Substitutions in a minibinder designed against bacterial small ribosomal subunit protein bS16

Target, bS16: MLVKIRLMRIGSKKNPFYRIVATDSRSPRDGKFLEILGHYDPRKKPHHVEINTDRVKDWISKGAQPTVRVGRLISELN

Starting binder: SEERRRIRRLMREVRRDKRRLEELLEKDEPTEEDIAEVREILARLDKIWVIIFKAGAGYAEEVAEIVDVDTKLDDLLDRFKERVRELRAQ

Modelled complex:
Amino acid sequence: MLVKIRLMRIGSKKNPFYRIVATDSRSPRDGKFLEILGHYDPRKKPHHVEINTDRVKDWISKGAQPTVRVGRLISELN
Amino acid sequence: SEERRRIRRLMREVRRDKRRLEELLEKDEPTEEDIAEVREILARLDKIWVIIFKAGAGYAEEVAEIVDVDTKLDDLLDRFKERVRELRAQ
Repeated sequence: MLVKIRLMRIGSKKNPFYRIVATDSRSPRDGKFLEILGHYDPRKKPHHVEINTDRVKDWISKGAQPTVRVGRLISELN
Repeated sequence: SEERRRIRRLMREVRRDKRRLEELLEKDEPTEEDIAEVREILARLDKIWVIIFKAGAGYAEEVAEIVDVDTKLDDLLDRFKERVRELRAQ
């Protein structure tokens, strides 16, 4: 099983809000996820990023692959 | 405003890149030139992302557009990885 860490949109295109989730790469994008790892709210100033870094590190150690955008969000936590 | 005009110009580039990624997703086999294009698009999106992320809350719709483009980019990168594995298995 290949696990991805990706954004799941909760809001709409005009009012976006995202969960950061671990999911099976074979699952539909709006389907079942394995674990909620955080959220991203681009409607706030500054953009609100909350990531459970311990859980993300654990998933990555098991072979999970963050998407490009999730990787950049993690780097912005610095 | 100057910032909004700048971001509007950058979003035209994002939409061009989206169309190019959609074209690449229709191809059966990526070429080395296609891989180079994907790397260029990735670098460009990264620069645009930093600008929009720092600009703050007024650009949430633009963020949604970039996330949509990143979804296509992730799909293409996954497909590329699988194509490489298939070539090695032959």

All structures and effects described here come from computation, and none has been measured experimentally.

The variant p.Asp46Met+p.Asp70Glu is a poorer predicted binder than the starting design, which remains the template for further substitutions. In binder helix 2, Met46 lies against target Val68, Arg69 and Arg72 but cannot form the salt bridge that Asp46 makes with Arg72. Glu70, in helix 3, preserves the bridge to target Arg69, so the lost charge at 46 is a plausible cause.

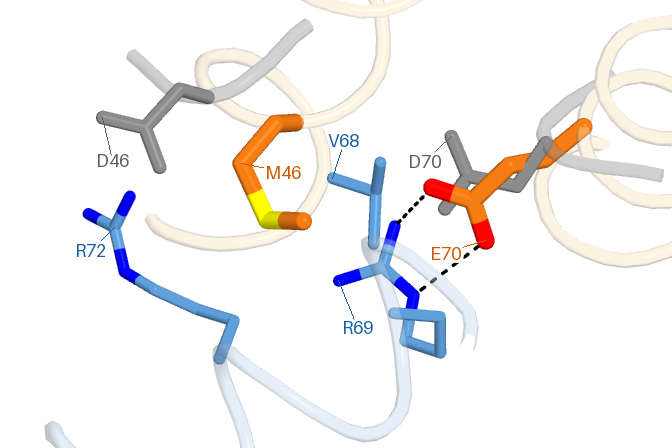
Substitutions p.Asp46Met+p.Asp70Glu beside target Val68, Arg69 and Arg72, with old side chains in gray, new ones in orange and target residues in blue. Throughout, dashed lines are the polar contacts of just the one model drawn; the discussion ignores those that don't recur across predictions.

With p.Ala64Phe+p.Asp75Tyr, the binder comes out behind in the prediction. Phe64 extends the helix 3 contact from target Pro16 to Arg9 and Lys13, while Tyr75 gives up a salt bridge to target Arg29 and finds no stable partner. Either substitution could be responsible.

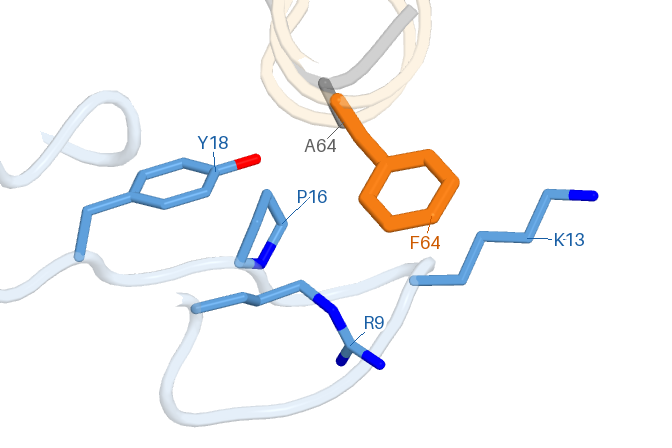
Substitution p.Ala64Phe with target Arg9, Lys13, Pro16 and Tyr18.

Predicted binding is essentially unchanged by p.Ala57Pro, in the loop between binder helices 2 and 3. Proline rests against target Arg43, Lys44 and Lys45 just as alanine does, suggesting that the loop tolerates its rigid ring. The template keeps alanine.

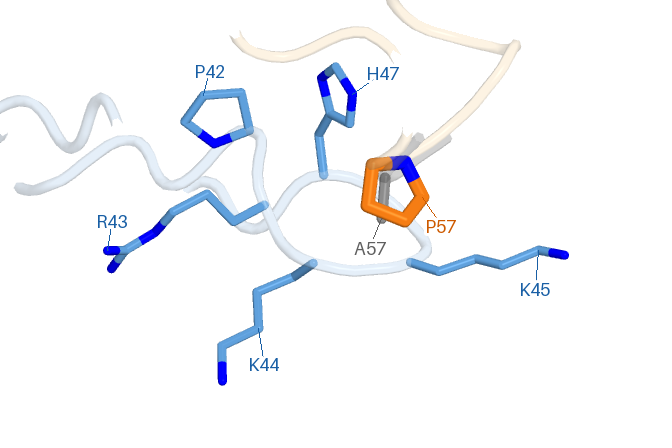
Substitution p.Ala57Pro beside target residues Pro42 to Lys45 and His47.

The helix 3 variant p.Val67Ile comes out level with the template and is not retained. The slightly larger hydrophobic side chain meets the same target residues, Leu7 and Tyr18.

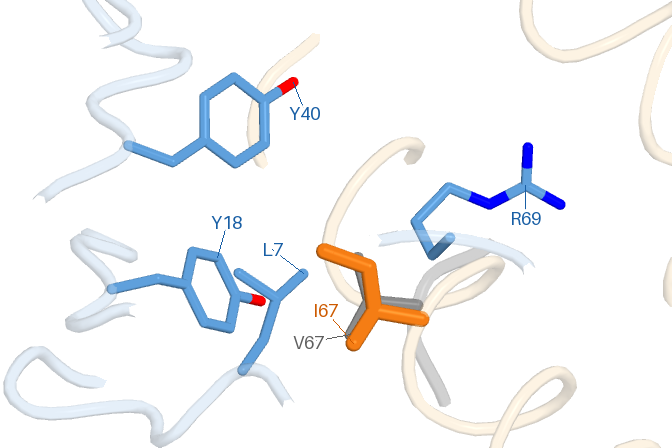
Substitution p.Val67Ile with target Leu7, Tyr18, Tyr40 and Arg69.

Combining p.Leu42Ala+p.Asp74Ser gives a poorer predicted binder. Ala42, in helix 2, no longer reaches target Val68. In helix 3, Asp74 contacts target Thr67 and hydrogen-bonds to the Val68 backbone, whereas Ser74 only grazes Lys4. Both shorter side chains thus withdraw from the same patch, which probably explains the decline.

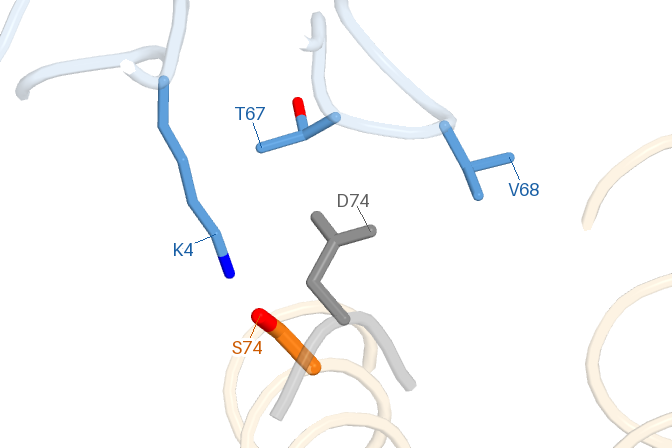
Substitution p.Asp74Ser with target Lys4, Thr67 and Val68.

The single substitution p.Ala64Leu falls far behind in the prediction, and the complex cannot be modelled reliably. Ala64 sits against target Pro16, where a branched side chain may fit badly. Size alone is an incomplete explanation, since the earlier variant containing Phe64 loses less.

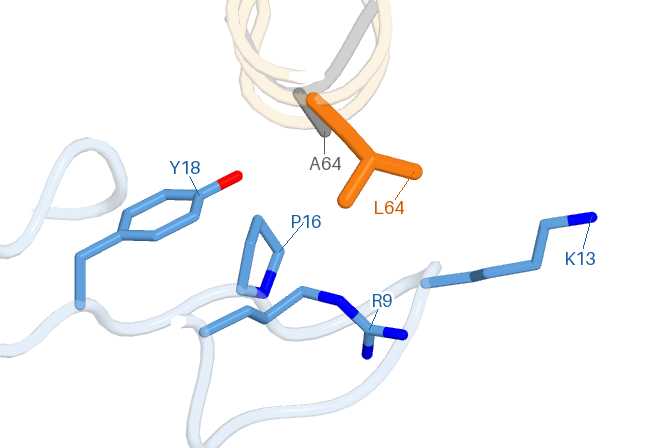
Substitution p.Ala64Leu with target Arg9, Lys13, Pro16 and Tyr18.

The variant p.Ala60Leu+p.Asp74Asn is a much poorer predicted binder, with no dependable placement on the target. In the template, Ala60 of helix 3 nestles among target Pro16, Pro42 and Arg43. Leucine may crowd that site, and asparagine removes the charge near the target Val68 backbone, but the effects cannot be separated.

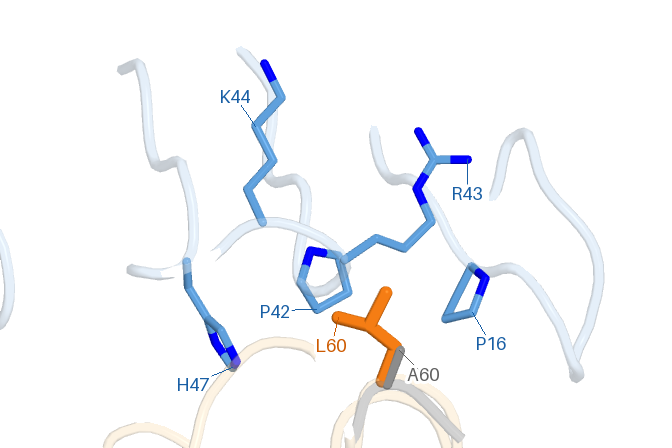
Substitution p.Ala60Leu, overlaid on the template's pose, with target Pro16, Pro42, Arg43, Lys44 and His47.

For p.Phe53Leu+p.Asp78Gln, the prediction is poorer than for the template. Leu53, in helix 2, leaves target Tyr40, His47 and Val49 for Arg72 and Leu73, staying near Glu76. Neutral Gln78, in helix 3, loses the salt bridge to target Lys4. A new bridge from binder Lys54 to target Glu76 apparently does not compensate.

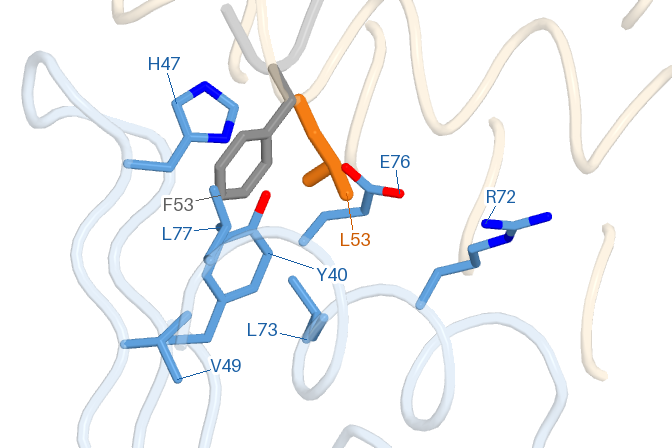
Substitution p.Phe53Leu with target Tyr40, His47, Val49, Arg72, Leu73, Glu76 and Leu77.

The loop variant p.Gly56Ala comes out behind in the prediction. The backbone of Gly56 hydrogen-bonds to target His47, whereas alanine merely leans against that residue. Glycine may permit a backbone conformation that the bond requires.

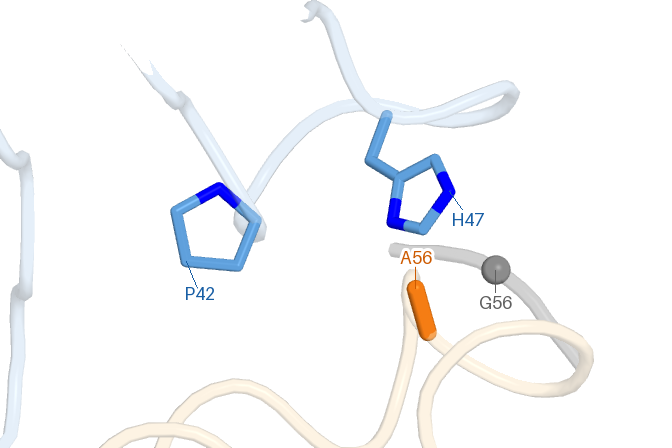
Substitution p.Gly56Ala with target Pro42 and His47.

Pairing p.Ala57Pro+p.Val63Leu yields a poorer predicted binder. Val63, in helix 3, fits against target Tyr40 and Pro42, but Leu63 only brushes them, and Pro57 retains just target Lys45. Because p.Ala57Pro is neutral alone, the likely cause is the longer leucine, by itself or together with proline.

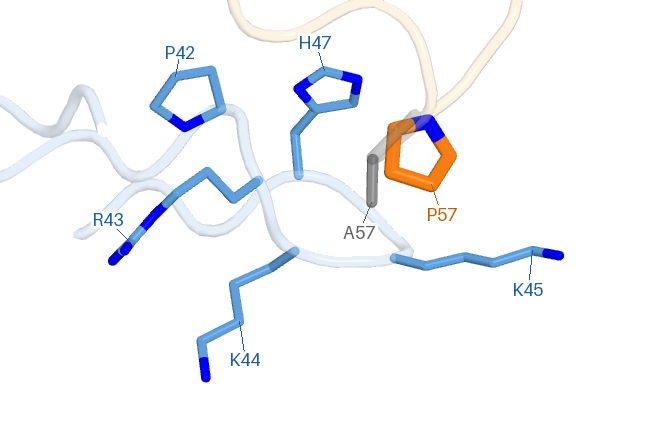
Substitution p.Ala57Pro beside target residues Pro42 to Lys45 and His47.

The prediction hardly moves with p.Lys81Met, and the template is kept. Methionine loses the hydrogen bond from helix 3 to target Gln65 and makes no lasting contact, so that bond appears dispensable.

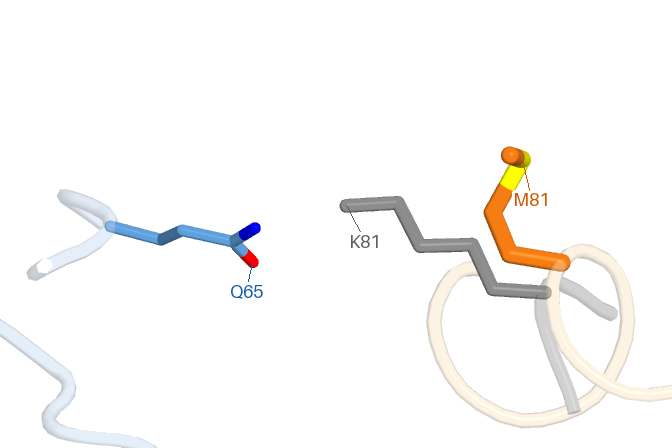
Substitution p.Lys81Met with target Gln65.

The variant p.Val67Ile+p.Asp70Glu is a better predicted binder and becomes the template. Ile67 now reaches target Tyr40 as well as Leu7 and Tyr18, and Glu70 maintains the salt bridge to target Arg69. Since p.Val67Ile is neutral alone, the gain seems to need the longer acid, possibly acting with isoleucine. Binder Leu42 and Ala57 lose contacts here, as in some poorer variants, so those losses do not appear decisive.

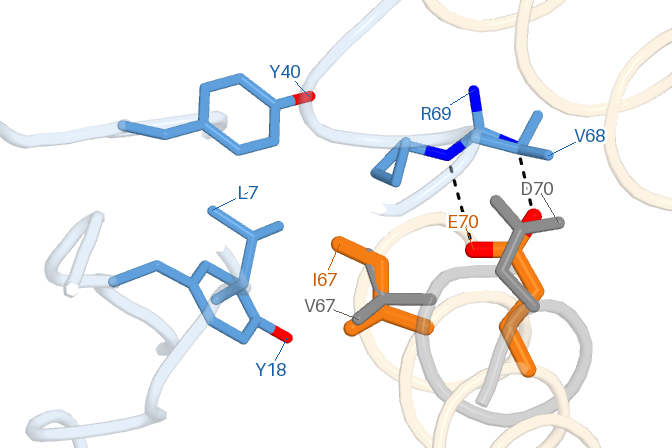
Substitutions p.Val67Ile+p.Asp70Glu with target Leu7, Tyr18, Tyr40, Val68 and Arg69.

Against this template, p.Lys54Pro+p.Ala60Gly comes out behind in the prediction. Pro54 loses a marginal contact with target Glu76 and may distort helix 2. Gly60, lacking the alanine methyl group, leaves target Arg43 and only skims Pro16 and Pro42. Both residues generally destabilize helices, and either could contribute.

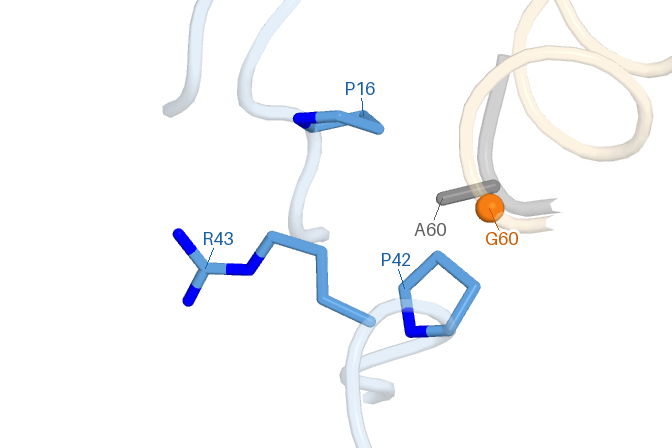
Substitution p.Ala60Gly with target Pro16, Pro42 and Arg43.

In helix 2, p.Trp49Phe+p.Phe53Lys comes out ahead in the prediction and is carried forward. Phe49 stays against target Tyr40 and Arg69, although the tryptophan's hydrogen bond to Tyr40 and contacts with Arg72 and Leu73 disappear. Lys53 leaves target Tyr40, keeps His47 and forms a salt bridge with Glu76. Offering that acid a positive partner in place of an aromatic ring may help, but neither substitution is tested alone.

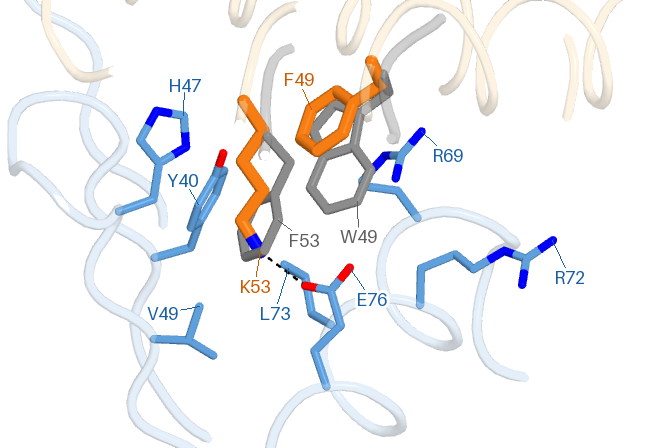
Substitutions p.Trp49Phe+p.Phe53Lys with target Tyr40, His47, Val49, Arg69, Arg72, Leu73 and Glu76.

Introducing p.Ala60Glu+p.Asp74Thr makes a far poorer predicted binder whose position on the target is uncertain. Glutamate brings bulk and charge to the alanine site beside target Pro16 and Pro42, while threonine replaces the acid next to target Thr67. As with p.Ala60Leu+p.Asp74Asn, either position could account for the loss.

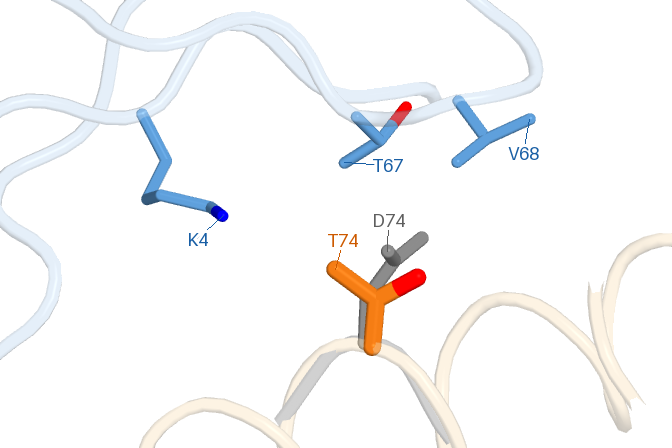
Substitution p.Asp74Thr, overlaid on the template's pose, with target Lys4, Thr67 and Val68.

The helix 3 variant p.Thr71Asp is a better predicted binder and is adopted as the template. Thr71 has no stable contact at this stage and Asp71 only grazes target Leu7, so its direct contacts explain little. Binder Asp74 regains its hydrogen bond to the target Val68 backbone, and the added negative charge may suit nearby target Arg6.

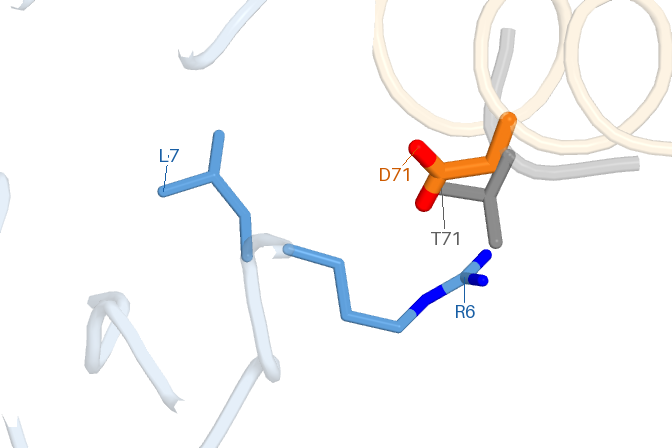
Substitution p.Thr71Asp with target Arg6 and Leu7.

With p.Ala57Ser+p.Ala60Asp, the design drops behind the template in the prediction. Ser57 holds target Arg43 to Lys45 only loosely, Asp60 trades target Pro42 for Arg43, and binder Val63 loses target Tyr40. Polar groups may suit these close-fitting alanine sites poorly, despite the basic residues nearby.

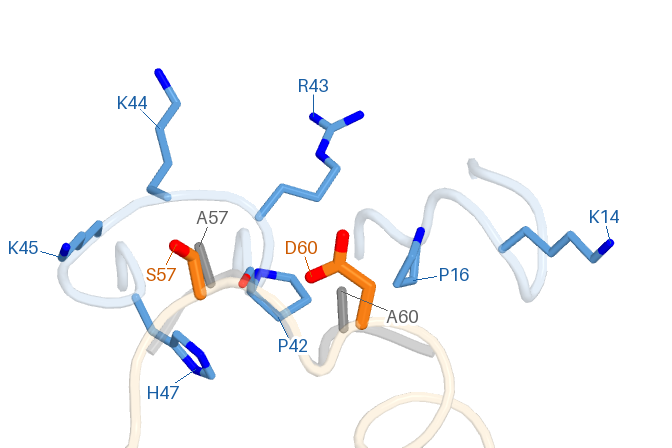
Substitutions p.Ala57Ser+p.Ala60Asp with target Lys14, Pro16, Pro42 to Lys45 and His47.

The variant p.Asp71Tyr is about as good a predicted binder as the template, which keeps aspartate. Tyrosine lies against target Arg6 and Arg29 and hydrogen-bonds to the Arg29 backbone. However, binder Asp74 loses its bond to target Val68 and binder Asp75 its bridge to target Arg6, so gains and losses may cancel.

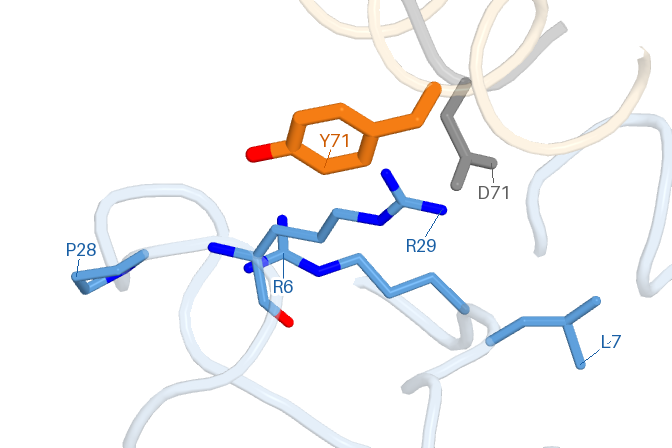
Substitution p.Asp71Tyr with target Arg6, Leu7, Pro28 and Arg29.

The variant p.Leu42Ser+p.Asp68Asn comes out far behind in the prediction. Leu42 has only a slight contact with target Val68, which serine loses, and neither residue at binder position 68, in helix 3, engages the target steadily. These local changes do not explain so large an effect. Farther away, binder Phe49 and Ile67 lose target Tyr40 and binder Gly56 loses its bond to target His47, suggesting a shift in the binder's fold or placement.

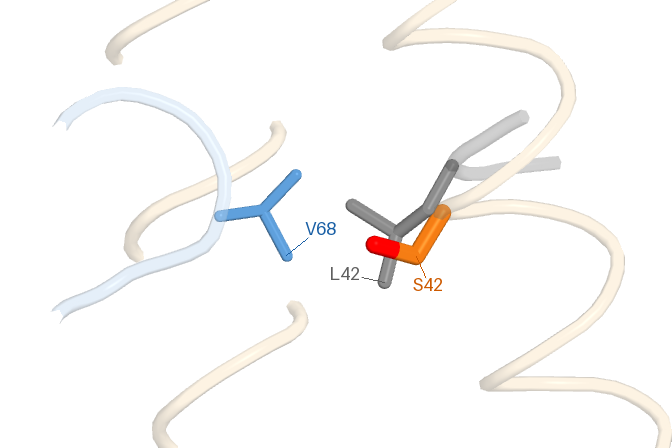
Substitution p.Leu42Ser with target Val68.

The best design overall carries p.Trp49Phe+p.Phe53Lys+p.Val67Ile+p.Asp70Glu+p.Thr71Asp. It is a far better predicted binder than the starting design, and its interface is modelled with confidence.

Final binder: SEERRRIRRLMREVRRDKRRLEELLEKDEPTEEDIAEVREILARLDKIFVIIKKAGAGYAEEVAEIIDVEDKLDDLLDRFKERVRELRAQ

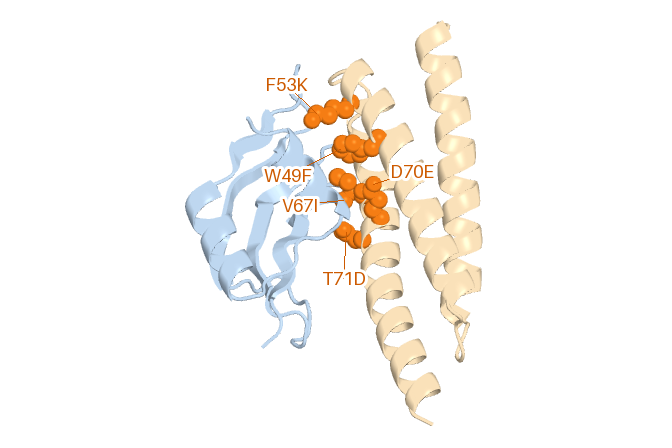
The final complex, with the target in pale blue, the binder in pale orange and side chains that differ from the start as orange spheres.

The predictions favor a hydrophobic center surrounded by complementary charges. Binder Phe49, Val63 and Ile67 cover target Tyr40, with Ile67 extending to Leu7 and Tyr18. Acids face the target's basic residues: Asp46 meets Arg69 and Arg72, Glu70 meets Arg69, Asp75 meets Arg6, and Asp74 and Asp78 meet Lys4. Binder Lys53 supplies the opposite charge for target Glu76. Against the target loops, the predictions favor small residues, with Gly56 at His47, alanine or proline at binder position 57, and Ala60 and Ala64 at Pro16. Binder position 71 does well with aspartate or tyrosine, and Lys81 appears replaceable.

The clearest changes to avoid are alanine at binder position 56 and leucine at 64. The predictions also disfavor variants that replace Leu42, Ala60 or Val63, or remove the acid at 46, 68, 74, 75 or 78, although that evidence comes from paired substitutions and is less certain for any one position.